Fitting a minibinder to an AsnC family transcriptional regulator

An exposed strand edge asks a binder for precisely placed backbone hydrogen bonds, while a neighbouring helix with both oily and charged side chains asks for a surface that covers the first without stranding the second. This site on a bacterial AsnC family transcriptional regulator poses both problems at once. All structures and outcomes here are computed predictions, and no binding has been measured.

Target sequence: MYKDLQLKIIERLRHDGRASLREIAQELDTSATTVSKHVERLEEQGILRGFKPILDYSKLGFPITIVTQIKAKGNLIPKIVETLKQDDCLTHVYEITGEFDILAIGKFRDQESMNREIKRLLGHPAIEETNTSVVLSIVKEDAEIRLQ

Starting minibinder, 93 residues: SPEEREVEFFRGAATLRQSKSDDGADPDAEFDSWWPLVQALKRFLEARERGASREEIERLARELLRALERAARNSGGRSEEYRERLAALLARQ

Predicted complex (target, then binder):
């Protein structure tokens, strides 16, 4: 749980991650020292995990996005999770409920690199089945949720 | 709507599902037929959304049908169903 002031600091940084601590303090009628302490605490708590640019991967030469679902042997899920953590093609990996065990989102330059990855996954001894959909259109990505 | 059902069917048909337990499968052939199917579907759907001419939509529908039929040969025949569903979709244009 975080305090109302911490929530307001988070909201301001979500609007502009380049906002200075002085700007935030002025807007919230507090000191830069107070804002700095709250930001440090948010980092220590793991709530604020860092700052990264938001990128358009299609313009960077990765126009293909897929969603793949993976059915793994139950006692071997930790092995496949470890493999997927180190997979630089995947931007998101989730262990999920339902028919499939893992859902992953990947980005690729071309069909050859995508095929290579899908084949590699199917070749993994812990994986029984893959179900891959090509993303036809990215309707929303990198979106924020309401915190209030 | 009936139109939304037909589009949903084709979107489902363009999914690549591969299993180790499928002894008769050829994963490379499945991929090789799948990717062109995805591309044909994308072109067809984009043309419909932008309101392309009936001639262009029908041409893209024929390309989509050929890709579906090629993929069915690798995965078992559903060719008549694909033809009927696509024809129904075009009739509503």

At the start, the binder's strand from Leu16 to Ser19 pairs with the target's strand around Thr130 and Thr132, and the binder's Lys20 reaches the end of a target helix. The binder's second helix adds Asp28, Phe31, Trp34, Trp35, Val38 and Lys42 to the interface. Each round mutates the running best, initially this design, and is compared with it.

Round 1. V7E+Q18V+F31L leaves predicted affinity about level. On the binder's strand, Val18 keeps the backbone hydrogen bond to target Thr130 and adds nonpolar contact with target Leu122. Leu31 gives up the target's Gln111 and Met114 for Ile118 and Lys119, while position 7 stays out of the interface. Gains and losses may cancel, and the starting design remains the running best.

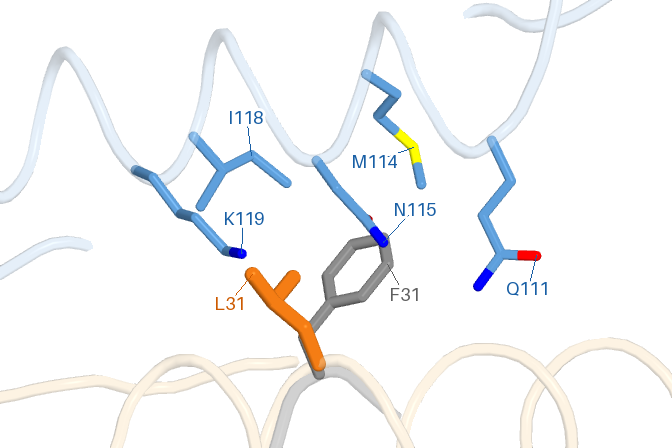
F31L, with the old side chain in gray, the new one in orange, and target Gln111, Met114, Asn115, Ile118 and Lys119 in blue. These views use one predicted model apiece and draw its polar contacts as dashes; a bond that most other predictions lack is treated as absent in the text.

Round 2. With L16P+R17K+Q18M, predicted binding is far weaker. The variant cannot be placed reliably, so its contacts are unknown. In the running best, Leu16 rests against target Ile118, and Arg17 forms salt bridges with target Glu99 and Glu129. Proline lacks an amide hydrogen and suits strands poorly, making it a plausible culprit, though the other mutations may contribute.

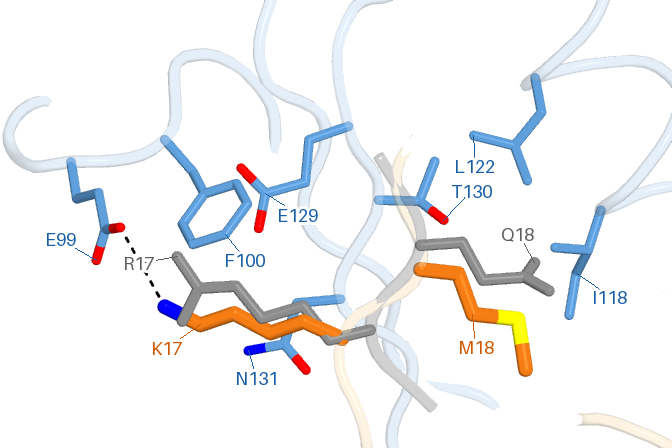
R17K and Q18M beside target Glu99, Phe100, Leu122, Glu129 and Thr130.

Round 3. Q18F+F31L+W34R is inferior by the score. Phe18 gains contact with target Ile118 and Leu122, but Arg34 finds no lasting partner where tryptophan covered target Met114, Thr132 and Val134. The binder's Trp35 also loses its hydrogen bond to target Gln111. Since F31L is tolerated in round 1, suspicion falls on the charge facing a largely nonpolar patch, or on the bulk at position 18.

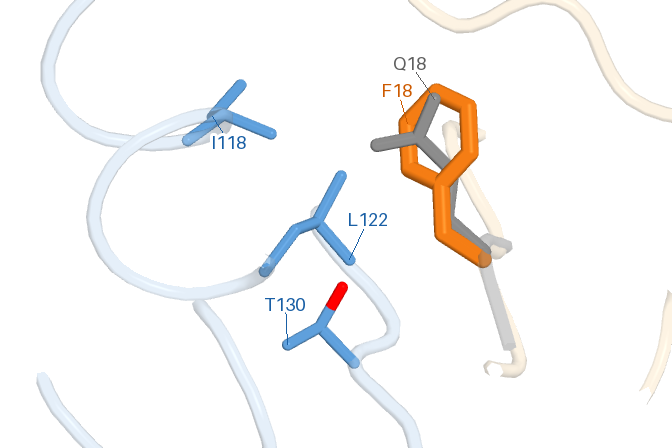
Q18F with target Ile118, Leu122 and Thr130.

Round 4. With Q18L+F31M+L90V, predicted affinity rises, and this becomes the running best. Leu18 preserves the strand pairing and adds contact with target Leu122, while flexible Met31 lies against target Asn115, Ile118 and Lys119. Position 90 is outside the interface. Valine and leucine reach the same partners in round 1 without a gain, so finer shape matching may matter, even though the binder's Trp35 loses its hydrogen bond to target Gln111.

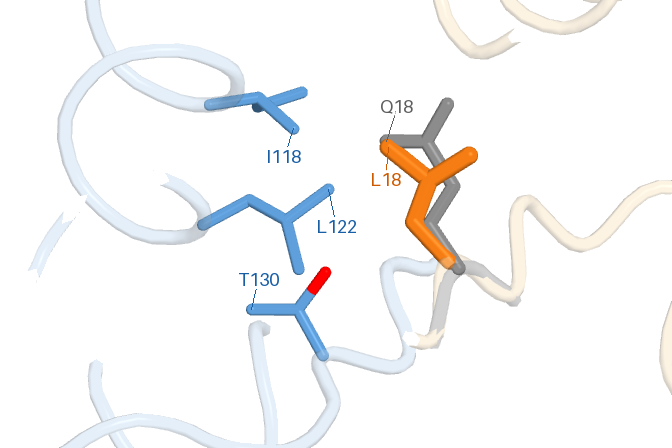
Q18L next to target Ile118, Leu122 and Thr130.

Round 5. R11Y+L16A+S19F makes predicted affinity fall steeply, and no dependable complex emerges. Alanine is probably too short to replace the binder's Leu16 against target Ile118, and phenylalanine puts a large ring where small Ser19 meets target Glu129. The binder's Arg11 only grazes target Leu136, so its replacement seems a less likely cause.

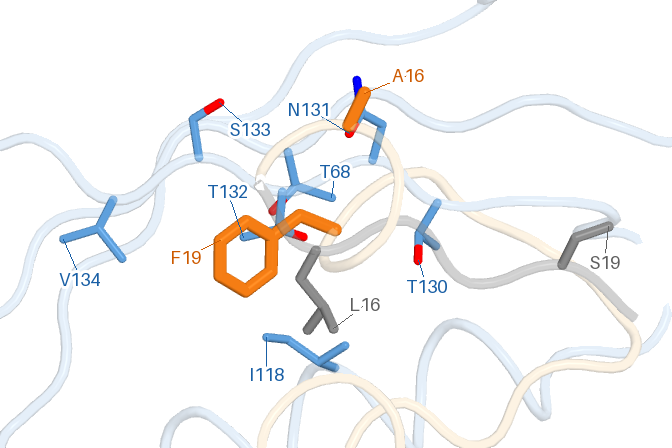
S19F and L16A, laid onto the earlier design's pose, with target Thr68, Ile118 and Thr130 through Val134.

Round 6. L16A+R17Y+L18K+V38D is far inferior by the score, with no trustworthy binding geometry. The mutations shorten Leu16, remove the charge of Arg17, and put charges where the binder meets target Leu122 and Val134. Burying a charge against hydrocarbon costs hydration with little in return, but the blame cannot be apportioned here.

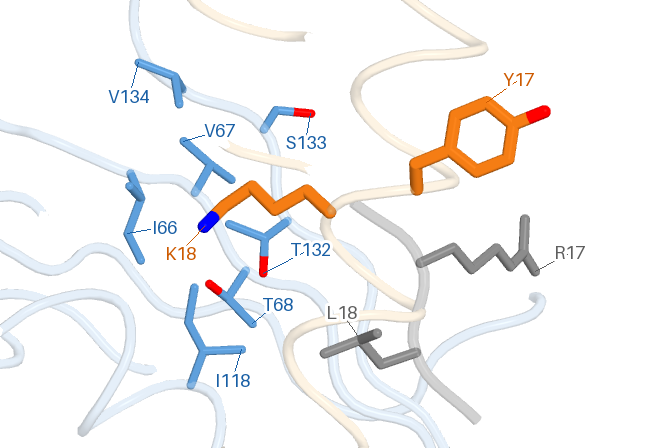
R17Y and L18K, overlaid on the earlier design's pose, with target Ile66, Thr68, Ile118, Thr132 and Val134.

Round 7. For L16V+K20Q+L45F, predicted binding is much weaker. Val16 keeps its backbone bond to target Thr132 but no longer reaches Ile118. Gln20 still hydrogen bonds to the backbone of target Leu122, His124 and Ile127 and adds a bond to Lys73, yet loses packing against Gly123 and Ile127. Phe45 makes no stable contact, and the binder's Lys42 leaves target Leu136. Hydrogen bonds apparently cannot make up for the lost packing and charge.

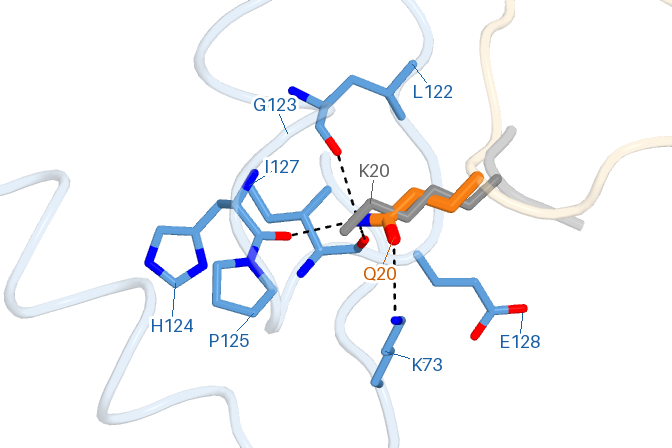
K20Q among target Lys73, Leu122, Gly123, His124, Ile127 and Glu128.

Round 8. S19A+P27L+D28E lowers predicted affinity. Leu27 gains contact with target Leu122, and Glu28 retains the salt bridge to target Lys119. However, Ala19 only brushes target Glu129, and the binder's Lys20 stops packing against target Leu122 and Gly123. The new helix contact may come at the expense of the neighbouring loop's fit.

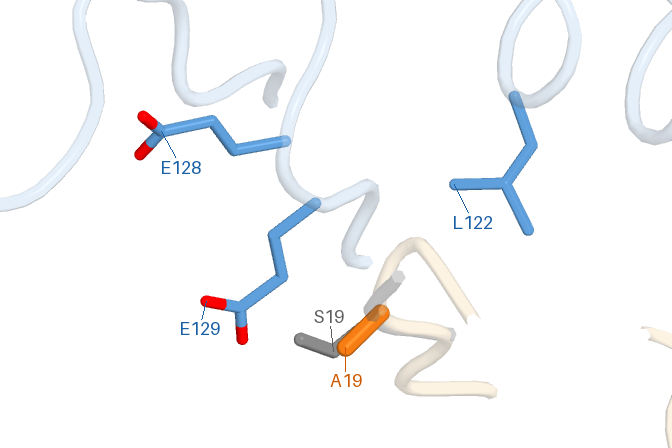
S19A near target Leu122, Glu128 and Glu129.

Round 9. With R17L+L18K+K20Q+K42L, predicted affinity falls sharply and the binder's placement becomes uncertain. Leu17 cannot form arginine's salt bridges to target Glu99 and Glu129, while Lys18 brings a charge to the position facing target Leu122. This reverses the strand's pattern of charged and oily residues, a likely mismatch that losing Lys20 may compound.

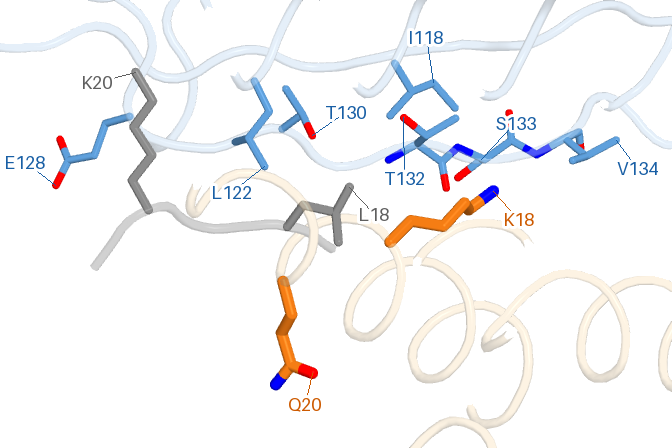
L18K and K20Q, superimposed on the earlier design's pose, with target Ile118, Leu122, Glu128 and Thr130.

Round 10. L16S+K20N+W34Q gives far weaker predicted binding and no reliable arrangement to inspect. In the running best, Leu16 and Trp34 both touch target Ile118, and smaller polar residues would probably leave that patch poorly covered. Asparagine may also be too short to reach the target backbone that Lys20 engages.

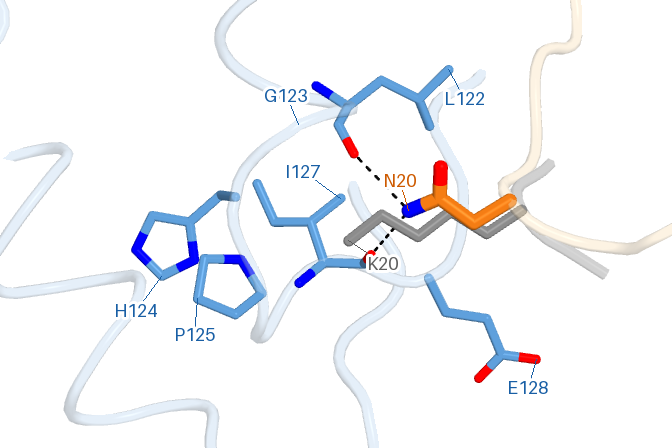
K20N with target Leu122, Gly123, His124, Pro125, Ile127 and Glu128.

Round 11. F10A+F44L+N74V+R92A is superior by the score, and all four mutations pass into the running best. They sit in four different binder helices, and none contacts the target consistently before or after. The contacts therefore do not explain the gain, although an effect on the binder's own fold is possible.

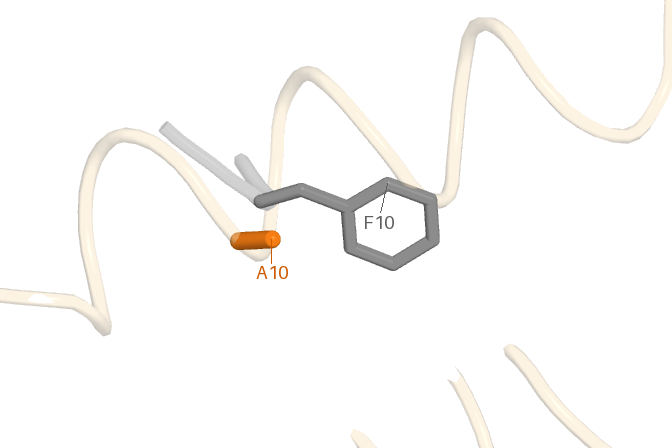
F10A, with no target residue close enough to be drawn.

Round 12. T15I+L18I+K42E+L45I leaves predicted binding essentially unchanged and is not kept. Ile15 gains contact with target Asn131, while the binder's Trp34 loses target Ile118. Ile18 meets target Leu122 as leucine does, and Ile45 remains peripheral. Glu42 still lies against target Leu136 despite the charge reversal, suggesting that this contact uses the side chain's carbon stem.

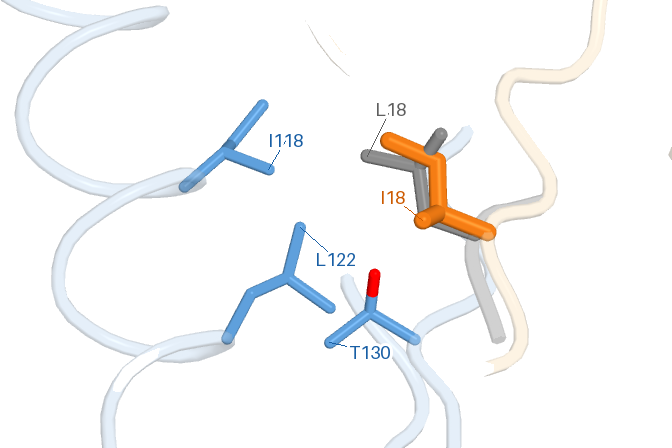
L18I alongside target Ile118, Leu122 and Thr130.

Round 13. With P27I+W34Y+W35L, predicted binding is weaker. Tyr34 hydrogen bonds to the backbone of target Thr132 and Val134 but gives up Met114 and Ile118. Leu35 retains only target Gln111, losing Ile64, Met114 and Val134, and Ile27 remains marginal. The binder's Leu16 also slips off target Ile118. The lost nonpolar coverage seems to outweigh the new bonds and the contacts gained elsewhere.

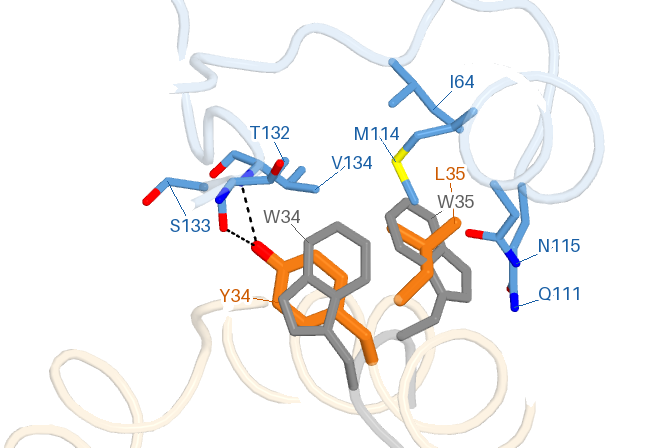
W34Y and W35L with target Ile64, Gln111, Met114, Thr132 and Val134.

Round 14. R17M+S19T+P27G proves inferior by the score. Met17 lies against target Phe100, Glu129 and Asn131 but cannot form salt bridges. Thr19 keeps serine's contact, Gly27 loses a faint one, and the binder's Lys20 loses packing against target Leu122 and Ile127. The missing positive charge is a reasonable explanation, though glycine could also loosen the binder's helix.

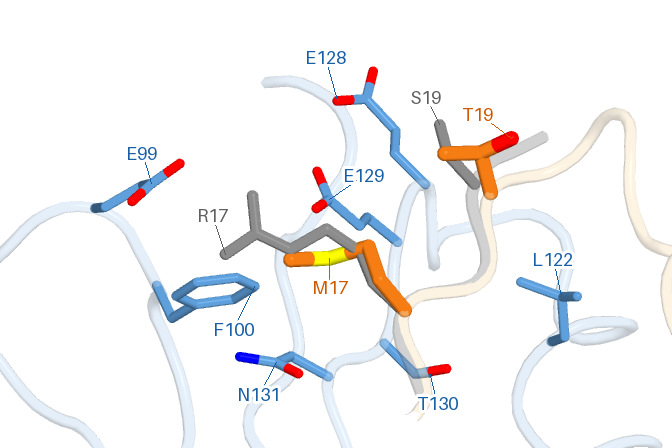
R17M and S19T beside target Glu99, Phe100, Glu129 and Asn131.

Round 15. E6L+W34F+P36R gives stronger predicted binding and becomes the running best. Phe34 settles against Ser133 and Val134 on the target's strand, giving up tryptophan's contacts with Met114, Ile118 and Thr132. Leu6 and Arg36 have no stable target partners. The smaller ring may fit the strand better, but the contacts offer no clear explanation, and the other mutations could act indirectly.

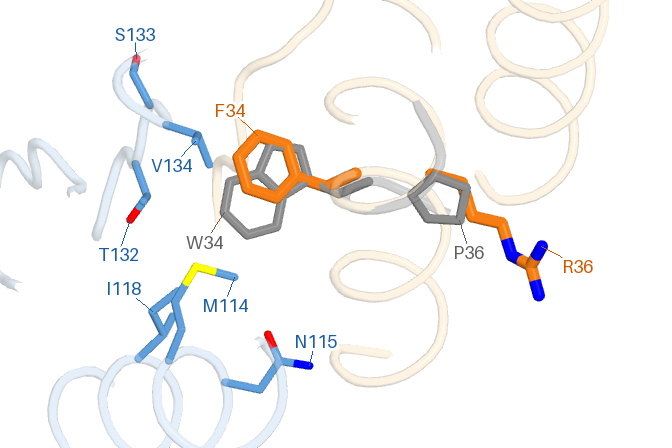
W34F and P36R with target Met114, Ile118, Thr132, Ser133 and Val134.

Round 16. Under L18K+K20A+F34H+W35Y, predicted affinity falls a long way. Ala20 keeps its backbone bond to target Glu128 but loses lysine's hydrogen bonds to the backbone of Leu122, His124 and Ile127. Lys18 still touches target Leu122, now bringing a charge near it. His34 loses target Ser133, and Tyr35 loses target Val134 and the bond to Gln111. Several of these changes probably add up.

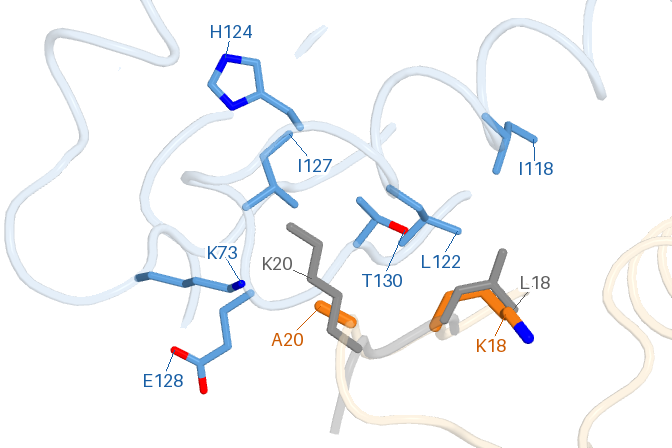
K20A and L18K amid target Lys73, Leu122, His124, Ile127, Glu128 and Thr130.

Round 17. R11N+L18Y+D28E weakens predicted binding. Each mutated position keeps its partners, so the direct contacts do not account for it. Elsewhere, the binder's Arg17 loses packing against target Glu129 and its Lys20 against target Leu122, although Lys20 also escapes the like charge of target Lys73. Larger residues at 18 and 28 may shift how the binder sits.

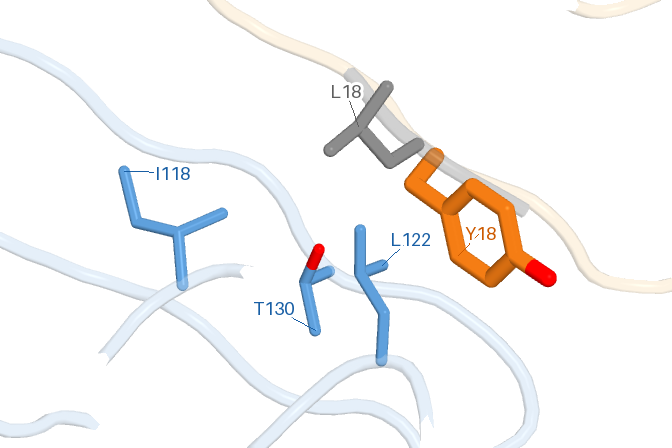
L18Y near target Ile118, Leu122 and Thr130.

Round 18. L16P+M31L+A92S is greatly inferior by the score. Pro16 retains a backbone bond to target Thr132, presumably through its carbonyl, but loses target Ile118. The binder's Arg17, Lys20 and Phe34 also shed some packing. Because Leu31 keeps methionine's partners and Ser92 is outside the interface, proline in the strand is the likeliest cause.

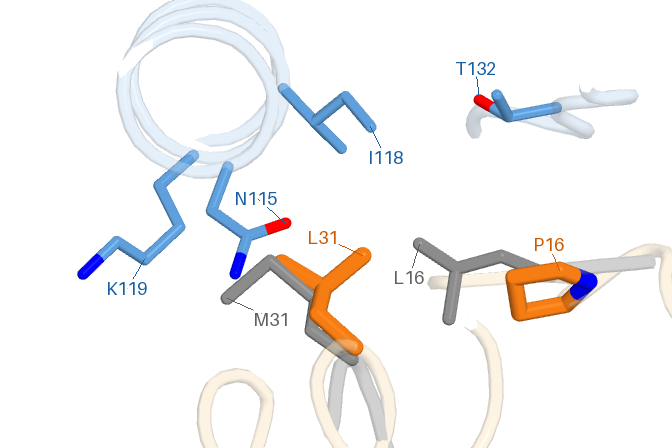
M31L and L16P with target Asn115, Ile118, Lys119 and Thr132.

The best design overall comes from round 15 and combines Q18L+F31M+L90V, F10A+F44L+N74V+R92A and E6L+W34F+P36R. Its predicted binding is far stronger than that of the starting design, and its interface is modelled with confidence.

Final sequence: SPEERLVEFARGAATLRLSKSDDGADPDAEMDSFWRLVQALKRLLEARERGASREEIERLARELLRALERAARVSGGRSEEYRERLAALVAAQ

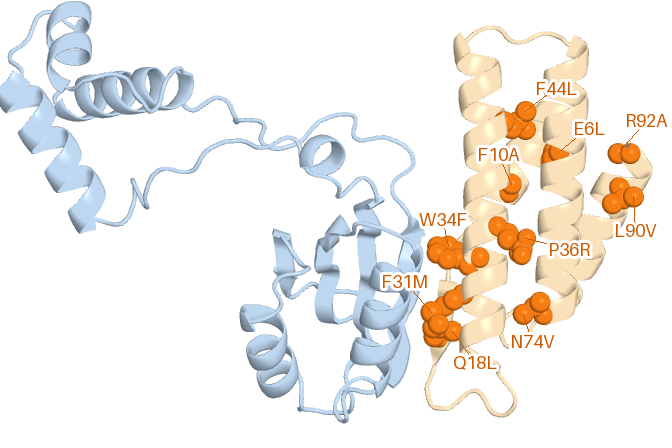
The whole final complex, with the target in pale blue, the binder in pale orange, and side chains that differ from the start as orange spheres.

Against this target, the predictions favor a binder strand and adjoining loop whose backbone pairs with target Glu128, Thr130 and Thr132. Along it they favor leucine at 16 for target Ile118, arginine at 17 for target Glu99 and Glu129, a medium aliphatic residue such as leucine or isoleucine at 18 for target Leu122, and a small serine at 19. Lysine at 20 reaches the backbone where the target's helix ends, a setting that generally suits a positive charge. Every variant replacing Leu16 or Lys20 fares far worse, although each carries other mutations too.

On the binder's second helix, the predictions favor aspartate at 28 opposite target Lys119, methionine at 31 against the target helix, phenylalanine at 34 and valine at 38 over target Val134, and tryptophan at 35 spanning target Ile64, Gln111, Met114 and Val134. With the same caution about combined mutations, they disfavor proline or shorter side chains at 16, loss of charge at 17 or 20, lysine or aromatic rings at 18, polar or charged groups at 34, and smaller replacements at 35.